User: The surface in question is a helix and a neighbouring strand and loop on the Holliday junction resolvase RusA-like endonuclease from Staphylococcaceae. What helps a 63-residue minibinder cover it?

Target: MIEFKVEGKAVPQPRPRVYQTASGKSKAVNSRQSRTYKRLVKLTAKSYMNRQQLTIAECPIAVHLTFVFSPPKSYTKKKLKAIESGSLVYQKKPDLDNLAKGILDALNDTVYRDDAQIVELNVKKQYGDTDHVLIAINKLSNGV

Starting binder: QDLIYFRIGGETLYPLDRAWARTLSRGERRQLFETLMELFGPKLGISRREKRRYYRRFLRQFQ

In silico complex, binder last:
């Protein structure tokens, strides 16, 4: 079982924006925020793997990601109670698929060798007390 | 053992494994600090002098 938390508000990785430079060349860029957040995820994962004396997984894996966002300070008591009861769910940007892509790209060559190893992916986003992402990875049996 | 903590003015720390952090080069430690400062540091900016002070304090934890 590989299980750790990355503190901070998760930053999604959307499809890179392509634009034309002054020289006429096409250029693809990810946002600075996306690159910086992925660097934090990779550093946190490296720290965890070393602390647990774990090596990169090369087997099939199941990945579970839970993105937690703290509610805006402007939320009323009514909204906060709705969150606690589950009647108000996190239904805002960022898109869940873009959030997951950022994490999965950051974990390459740190926790697992290649995204192809992922045979099960479970992703959710929710409100909570602090901004973070919970990352859980289970190694699965295979015949080799 | 122990964790390395990122700290700004007594604010919440970001924990990292000390043994792993000690394997980082000077350049990698600088990049780590800049990453943490960008994500968790003051958004209004700080003076170069204040930033150097935080960096020196951060580096002491690697000893």

Model: Every structure here, and every verdict on binding, is computed rather than measured. The starting binder has no reliable placement on the target. It serves as the current lead until a candidate beats it.

User: What is the expected binding outcome of L3V, L16Y and D17N?

Model: Probably unchanged binding. These mutations lie in the binder's two strands and leave its placement uncertain, so none is kept.

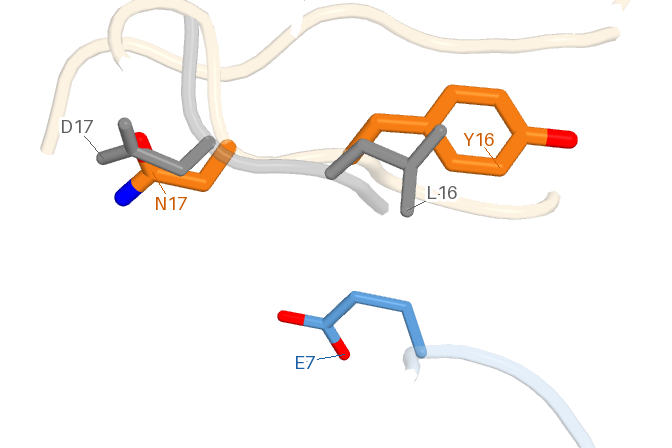
D17N and L16Y near target E7, with the old binder laid onto the new pose; old side chains are gray, new ones orange and target residues blue. The close-ups each come from a single predicted structure, whose polar contacts are dashed; the text follows the consensus of the predictions, so the two can differ.

User: Does the A19M, E38A, F40H candidate bind more tightly than the current lead?

Model: No, less tightly, by prediction. The binder's first helix gains a methionine, while its second loses an acid and gains a more polar ring. Neither design docks convincingly, so contacts cannot explain the drop.

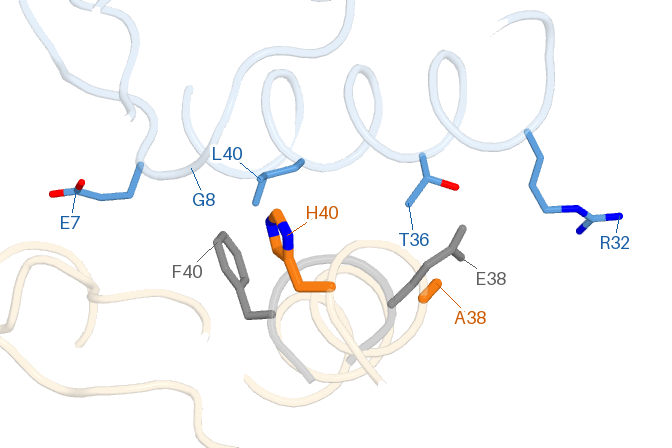
E38A and F40H with target E7, G8, R32, T36 and L40.

User: Quick sanity check on D2L, L16M and E38D: gain, loss, or wash?

Model: A predicted wash. A greasier loop residue, a more flexible strand residue and a shorter helix acid still give no settled pose. The starting binder stays.

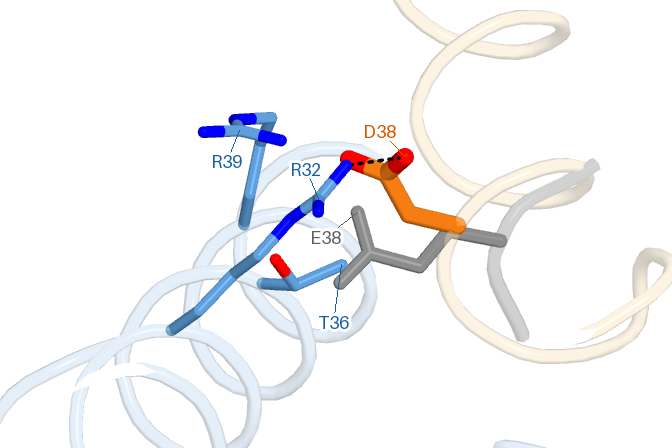
E38D with target R32, T36 and R39.

User: What should I expect from M37F?

Model: Probably improved binding, making this the current lead. The binder now takes a defined pose, yet its F37, in the second helix, has no consistent contact with the target. The ring may help indirectly by steadying the binder's fold.

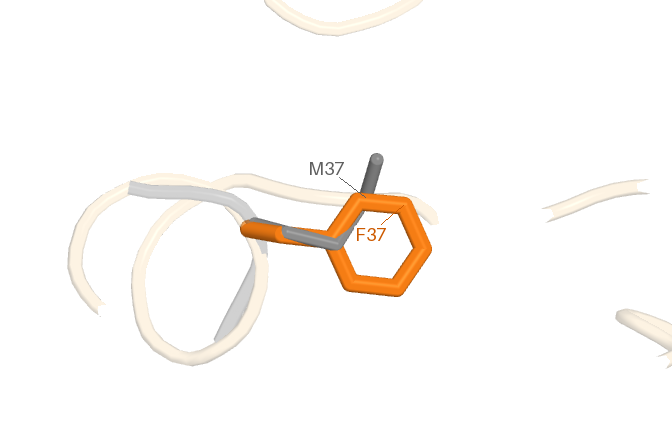
M37F, with no target residue close enough to draw.

User: Does Y14F tighten binding?

Model: No, predicted binding is far weaker. In the binder's second strand, Y14 rests against target E7 and L40 and hydrogen-bonds to T44 and the E7 backbone. Without its hydroxyl the placement becomes uncertain, suggesting that this particular pose depends on that group.

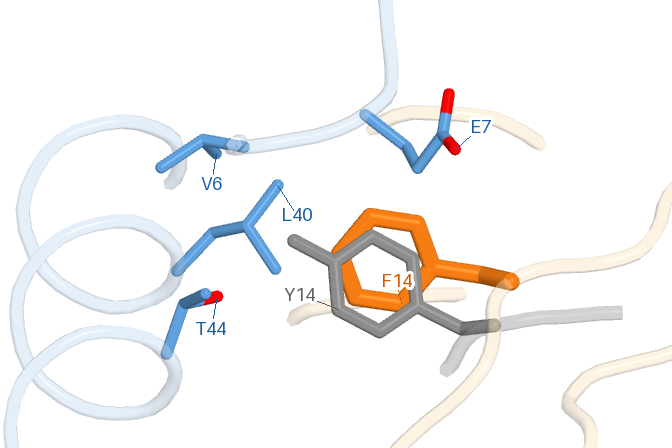
Y14F with target V6, E7, L40 and T44.

User: L16N, L36N and E38T: gain, loss, or wash?

Model: A large predicted loss, with no dependable pose. In the current lead, binder L16 and L36 graze target S47 and L40 respectively, while binder E38 forms a salt bridge with target R32 and a hydrogen bond with T36. Losing either the charge or the hydrophobic leucines could be responsible.

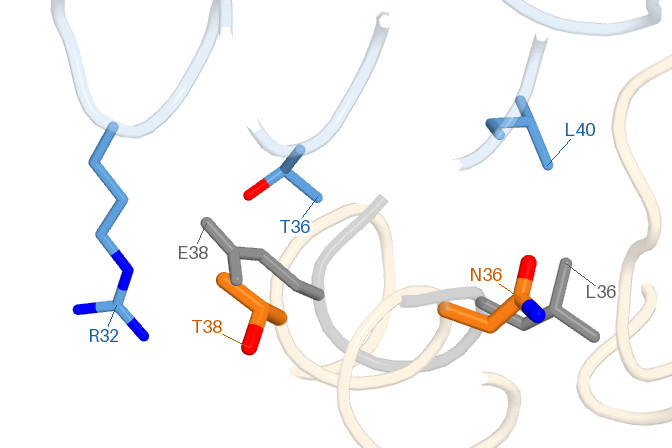
E38T and L36N laid onto the earlier pose, with target R32, T36 and L40.

User: What is the expected outcome of Y14F, W20A and F40Y?

Model: Probably much improved binding, and all three enter the current lead. Binder W20, in the first helix, lies against target L43, K46, S47 and N50; the small A20 instead nestles against S47, Y48 and R51 as the pose shifts. Binder Y40 stays on target G8 and adds a hydrogen bond to the K9 backbone. Binder F14 gives up target T44 and L40 but bonds to E7 through its backbone.

Elsewhere, binder L16 gains target T44 and Y48, binder D17 moves its backbone hydrogen bond from target S47 to Y48, and binder L3 leaves target R51. The shift may explain why Y14F is now tolerated, though no single mutation can take the credit.

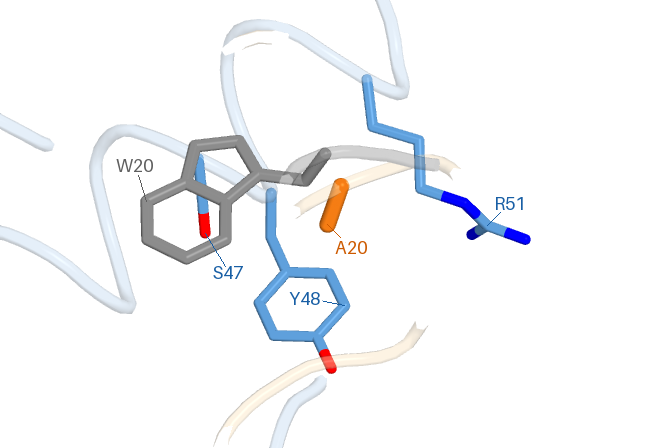
W20A with target S47, Y48 and R51, the old binder laid onto the new pose.

User: Does the T23A, Q31M, L39P candidate bind more tightly?

Model: No, far less tightly in the prediction, and its placement is unresolved. All three replace interface residues: binder T23 hydrogen-bonds to the target's S47 backbone, binder Q31 lies against target R39 and L43, and binder L39 covers target T36, Y37 and L40. Proline may also distort the second helix.

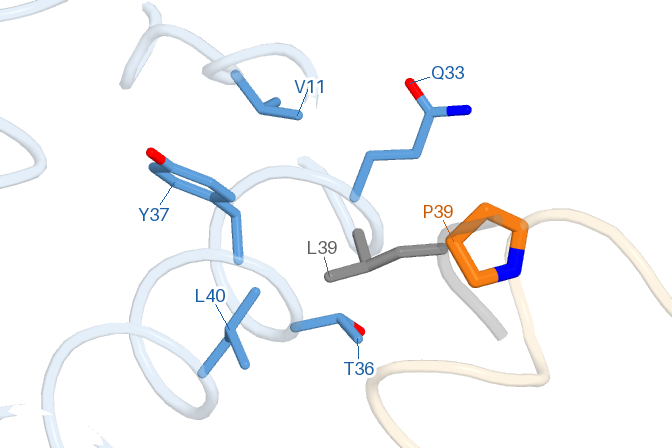
L39P laid onto the earlier pose, with target V11, Q33, T36, Y37 and L40.

User: Quick check on A20S, E38W and L39N: gain, loss, or wash?

Model: A large computed loss, in a different pose. Binder S20 moves to target L43, W38 trades the target's R32 and T36 for D131, and N39 leaves the target helix for E7, T130 and D131. Removing an acid and a leucine that suit that helix plausibly unseats the binder.

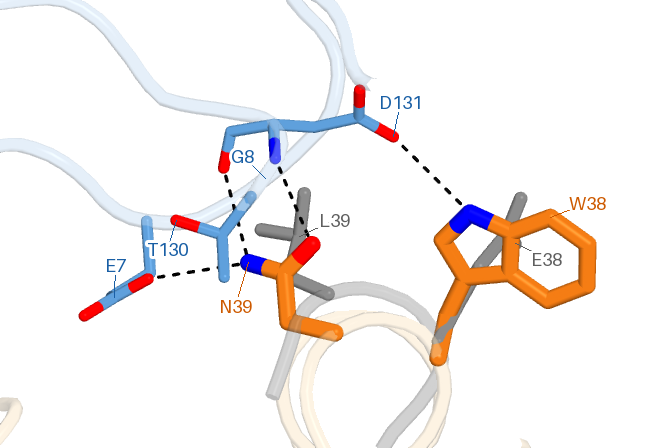
L39N and E38W with target E7, G8, T130 and D131, the old binder laid onto the new pose.

User: What is expected of L24R?

Model: Probably much diminished binding. Binder L24, in the loop between the helices, sits against target S47, and with arginine no clear pose remains. A long, charged side chain may not fit there.

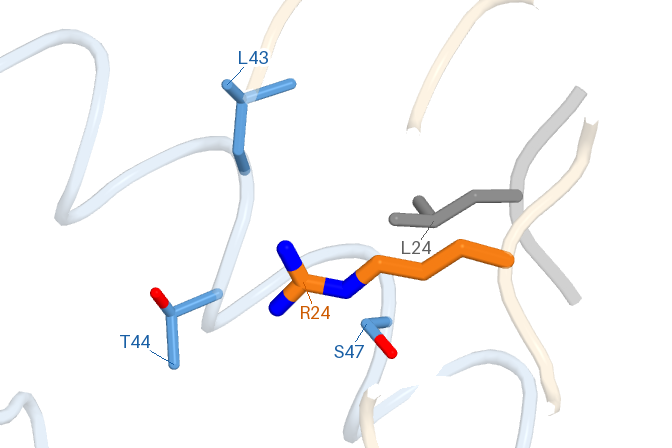
L24R with target L43, T44 and S47.

User: Do L13K, L36M and E38M give tighter binding?

Model: No, modelled binding is far weaker. Binder position 13 loses its faint contact with target E7 and G8, while M36 still meets target L40. Binder M38 touches target R32 and T36 but lacks the salt bridge and hydrogen bond, a plausible cause that this combination cannot isolate.

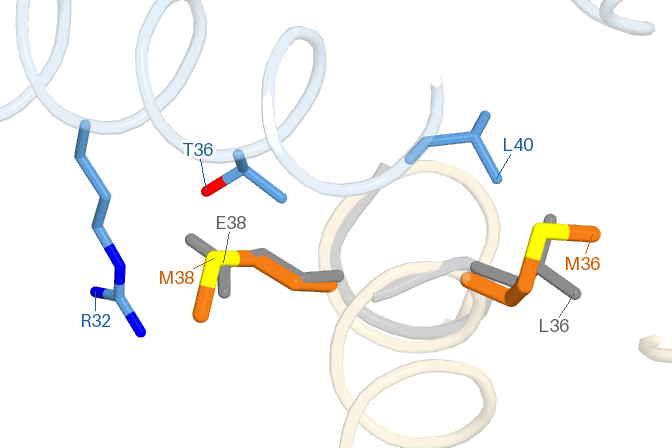
E38M and L36M with target R32, T36 and L40.

User: F14L, A20Y and F37Y: gain, loss, or wash?

Model: A predicted loss. Binder L14 touches target E7 and G8 without the backbone hydrogen bond, and binder Y37 stays off the interface. Binder Y20 meets target T44 and S47 but leaves Y48 and R51, while binder L16 slips from the target helix to E7. Bulk at position 20 may prevent a close fit.

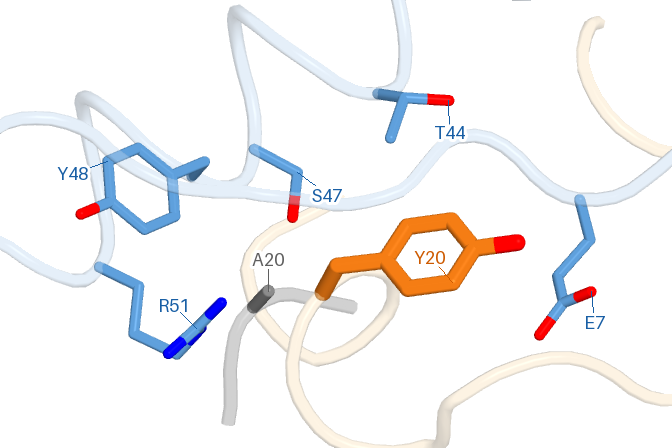
A20Y with target E7, T44, S47, Y48 and R51.

User: What is the expected outcome of Q31W?

Model: Probably much diminished binding. Glutamine in the binder's second helix fits against target R39 and L43, whereas tryptophan leaves the docking uncertain. Its rigid rings are perhaps too large for the space.

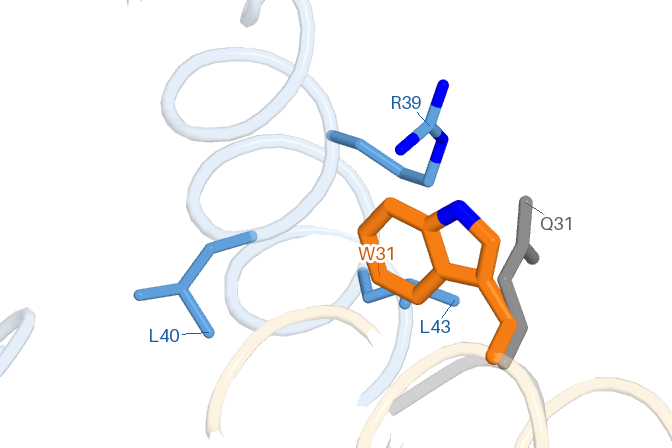
Q31W laid onto the earlier pose, with target R39, L40 and L43.

User: Does L36N alone bind more tightly than the current lead?

Model: No, less tightly, as modelled. Binder L36 presses against target L40, which the polar asparagine only brushes, suggesting that hydrophobic contact matters here. Binder F14 also loses its hydrogen bond to target E7, and binder L16 leaves target T44 and S47.

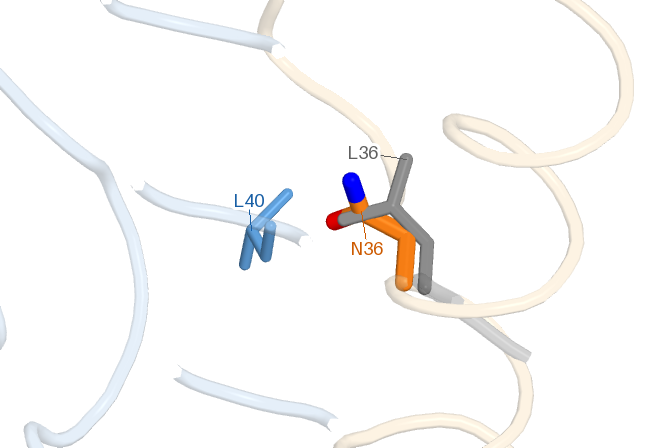
L36N with target L40.

User: Sanity check on P15R, G27R and T35S: gain, loss, or wash?

Model: A predicted gain, and this candidate becomes the current lead. Where binder P15 skims target T44, R15 forms a salt bridge from the second strand to target E7. In the second helix, R27 has no lasting target contact, and S35 keeps target L40 but releases T36 and R39. Binder T23 also gains a hydrogen bond to target N50.

The new charge pair is a plausible but unisolated cause. The binder's F14 and L16 lose the same contacts as with L36N, so those appear dispensable.

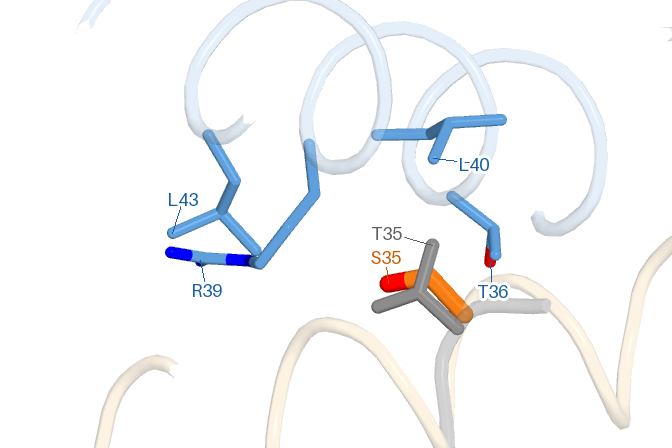
T35S with target T36, R39, L40 and L43.

User: What should I expect from R18A, L39I and Y40F?

Model: Probably unchanged binding, so the current lead stays. Binder position 18 is off the interface either way. Binder I39 keeps target T36 and L40 but loses Y37, and binder F40 keeps target G8 but loses L40 and the K9 hydrogen bond. Similar side chains seem to preserve enough packing.

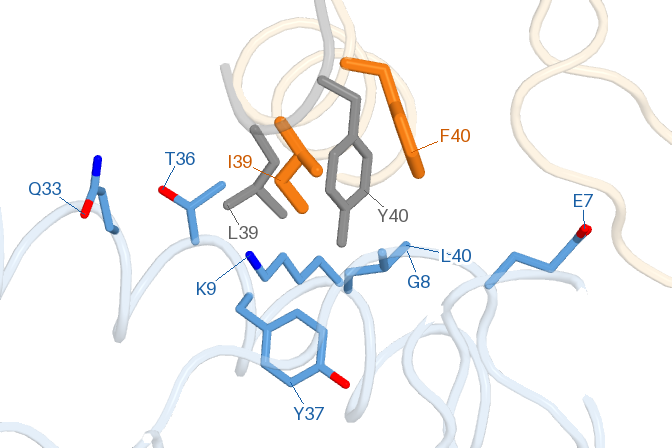
L39I and Y40F with target G8, K9, T36, Y37 and L40 among the residues drawn.

User: Which design comes out best overall?

Model: The one carrying Y14F, P15R, W20A, G27R, T35S, M37F and F40Y. It is predicted to bind far better than the start, with a confidently modelled interface.

Its sequence: QDLIYFRIGGETLFRLDRAAARTLSRRERRQLFESLFELYGPKLGISRREKRRYYRRFLRQFQ

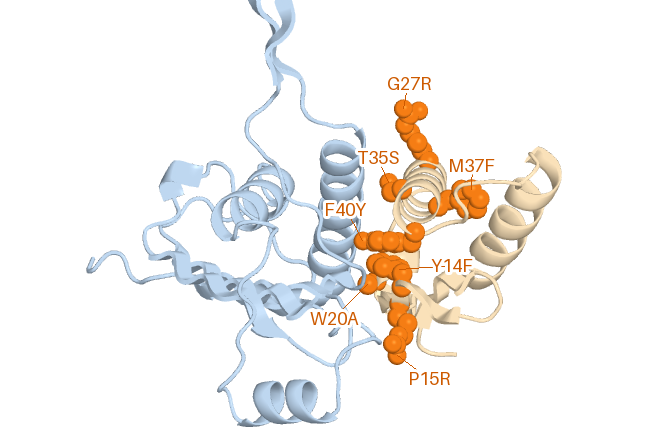
The whole final complex, with the target pale blue, the binder pale orange and side chains that differ from the start as orange spheres.

User: What does this target want from a binder?

Model: The predictions favor a hydrophobic centre around target L40, supplied by binder F14, L36, a branched aliphatic residue at 39 and an aromatic at 40. Around it they favor complementary charges: binder E38 with target R32, binder R15 with target E7, binder E28 with target K46, and binder D17 with target R51. Near target S47 to R51, they favor a small alanine at binder position 20, a hydrogen-bonding threonine at 23, and leucines at 16 and 24. Phenylalanine at binder position 37 appears to help indirectly.

Single mutations argue against arginine at binder position 24, tryptophan at 31 and asparagine at 36. Combined mutations suggest, less firmly, avoiding bulk at 20, proline or asparagine at 39, and removal of the acid at 38.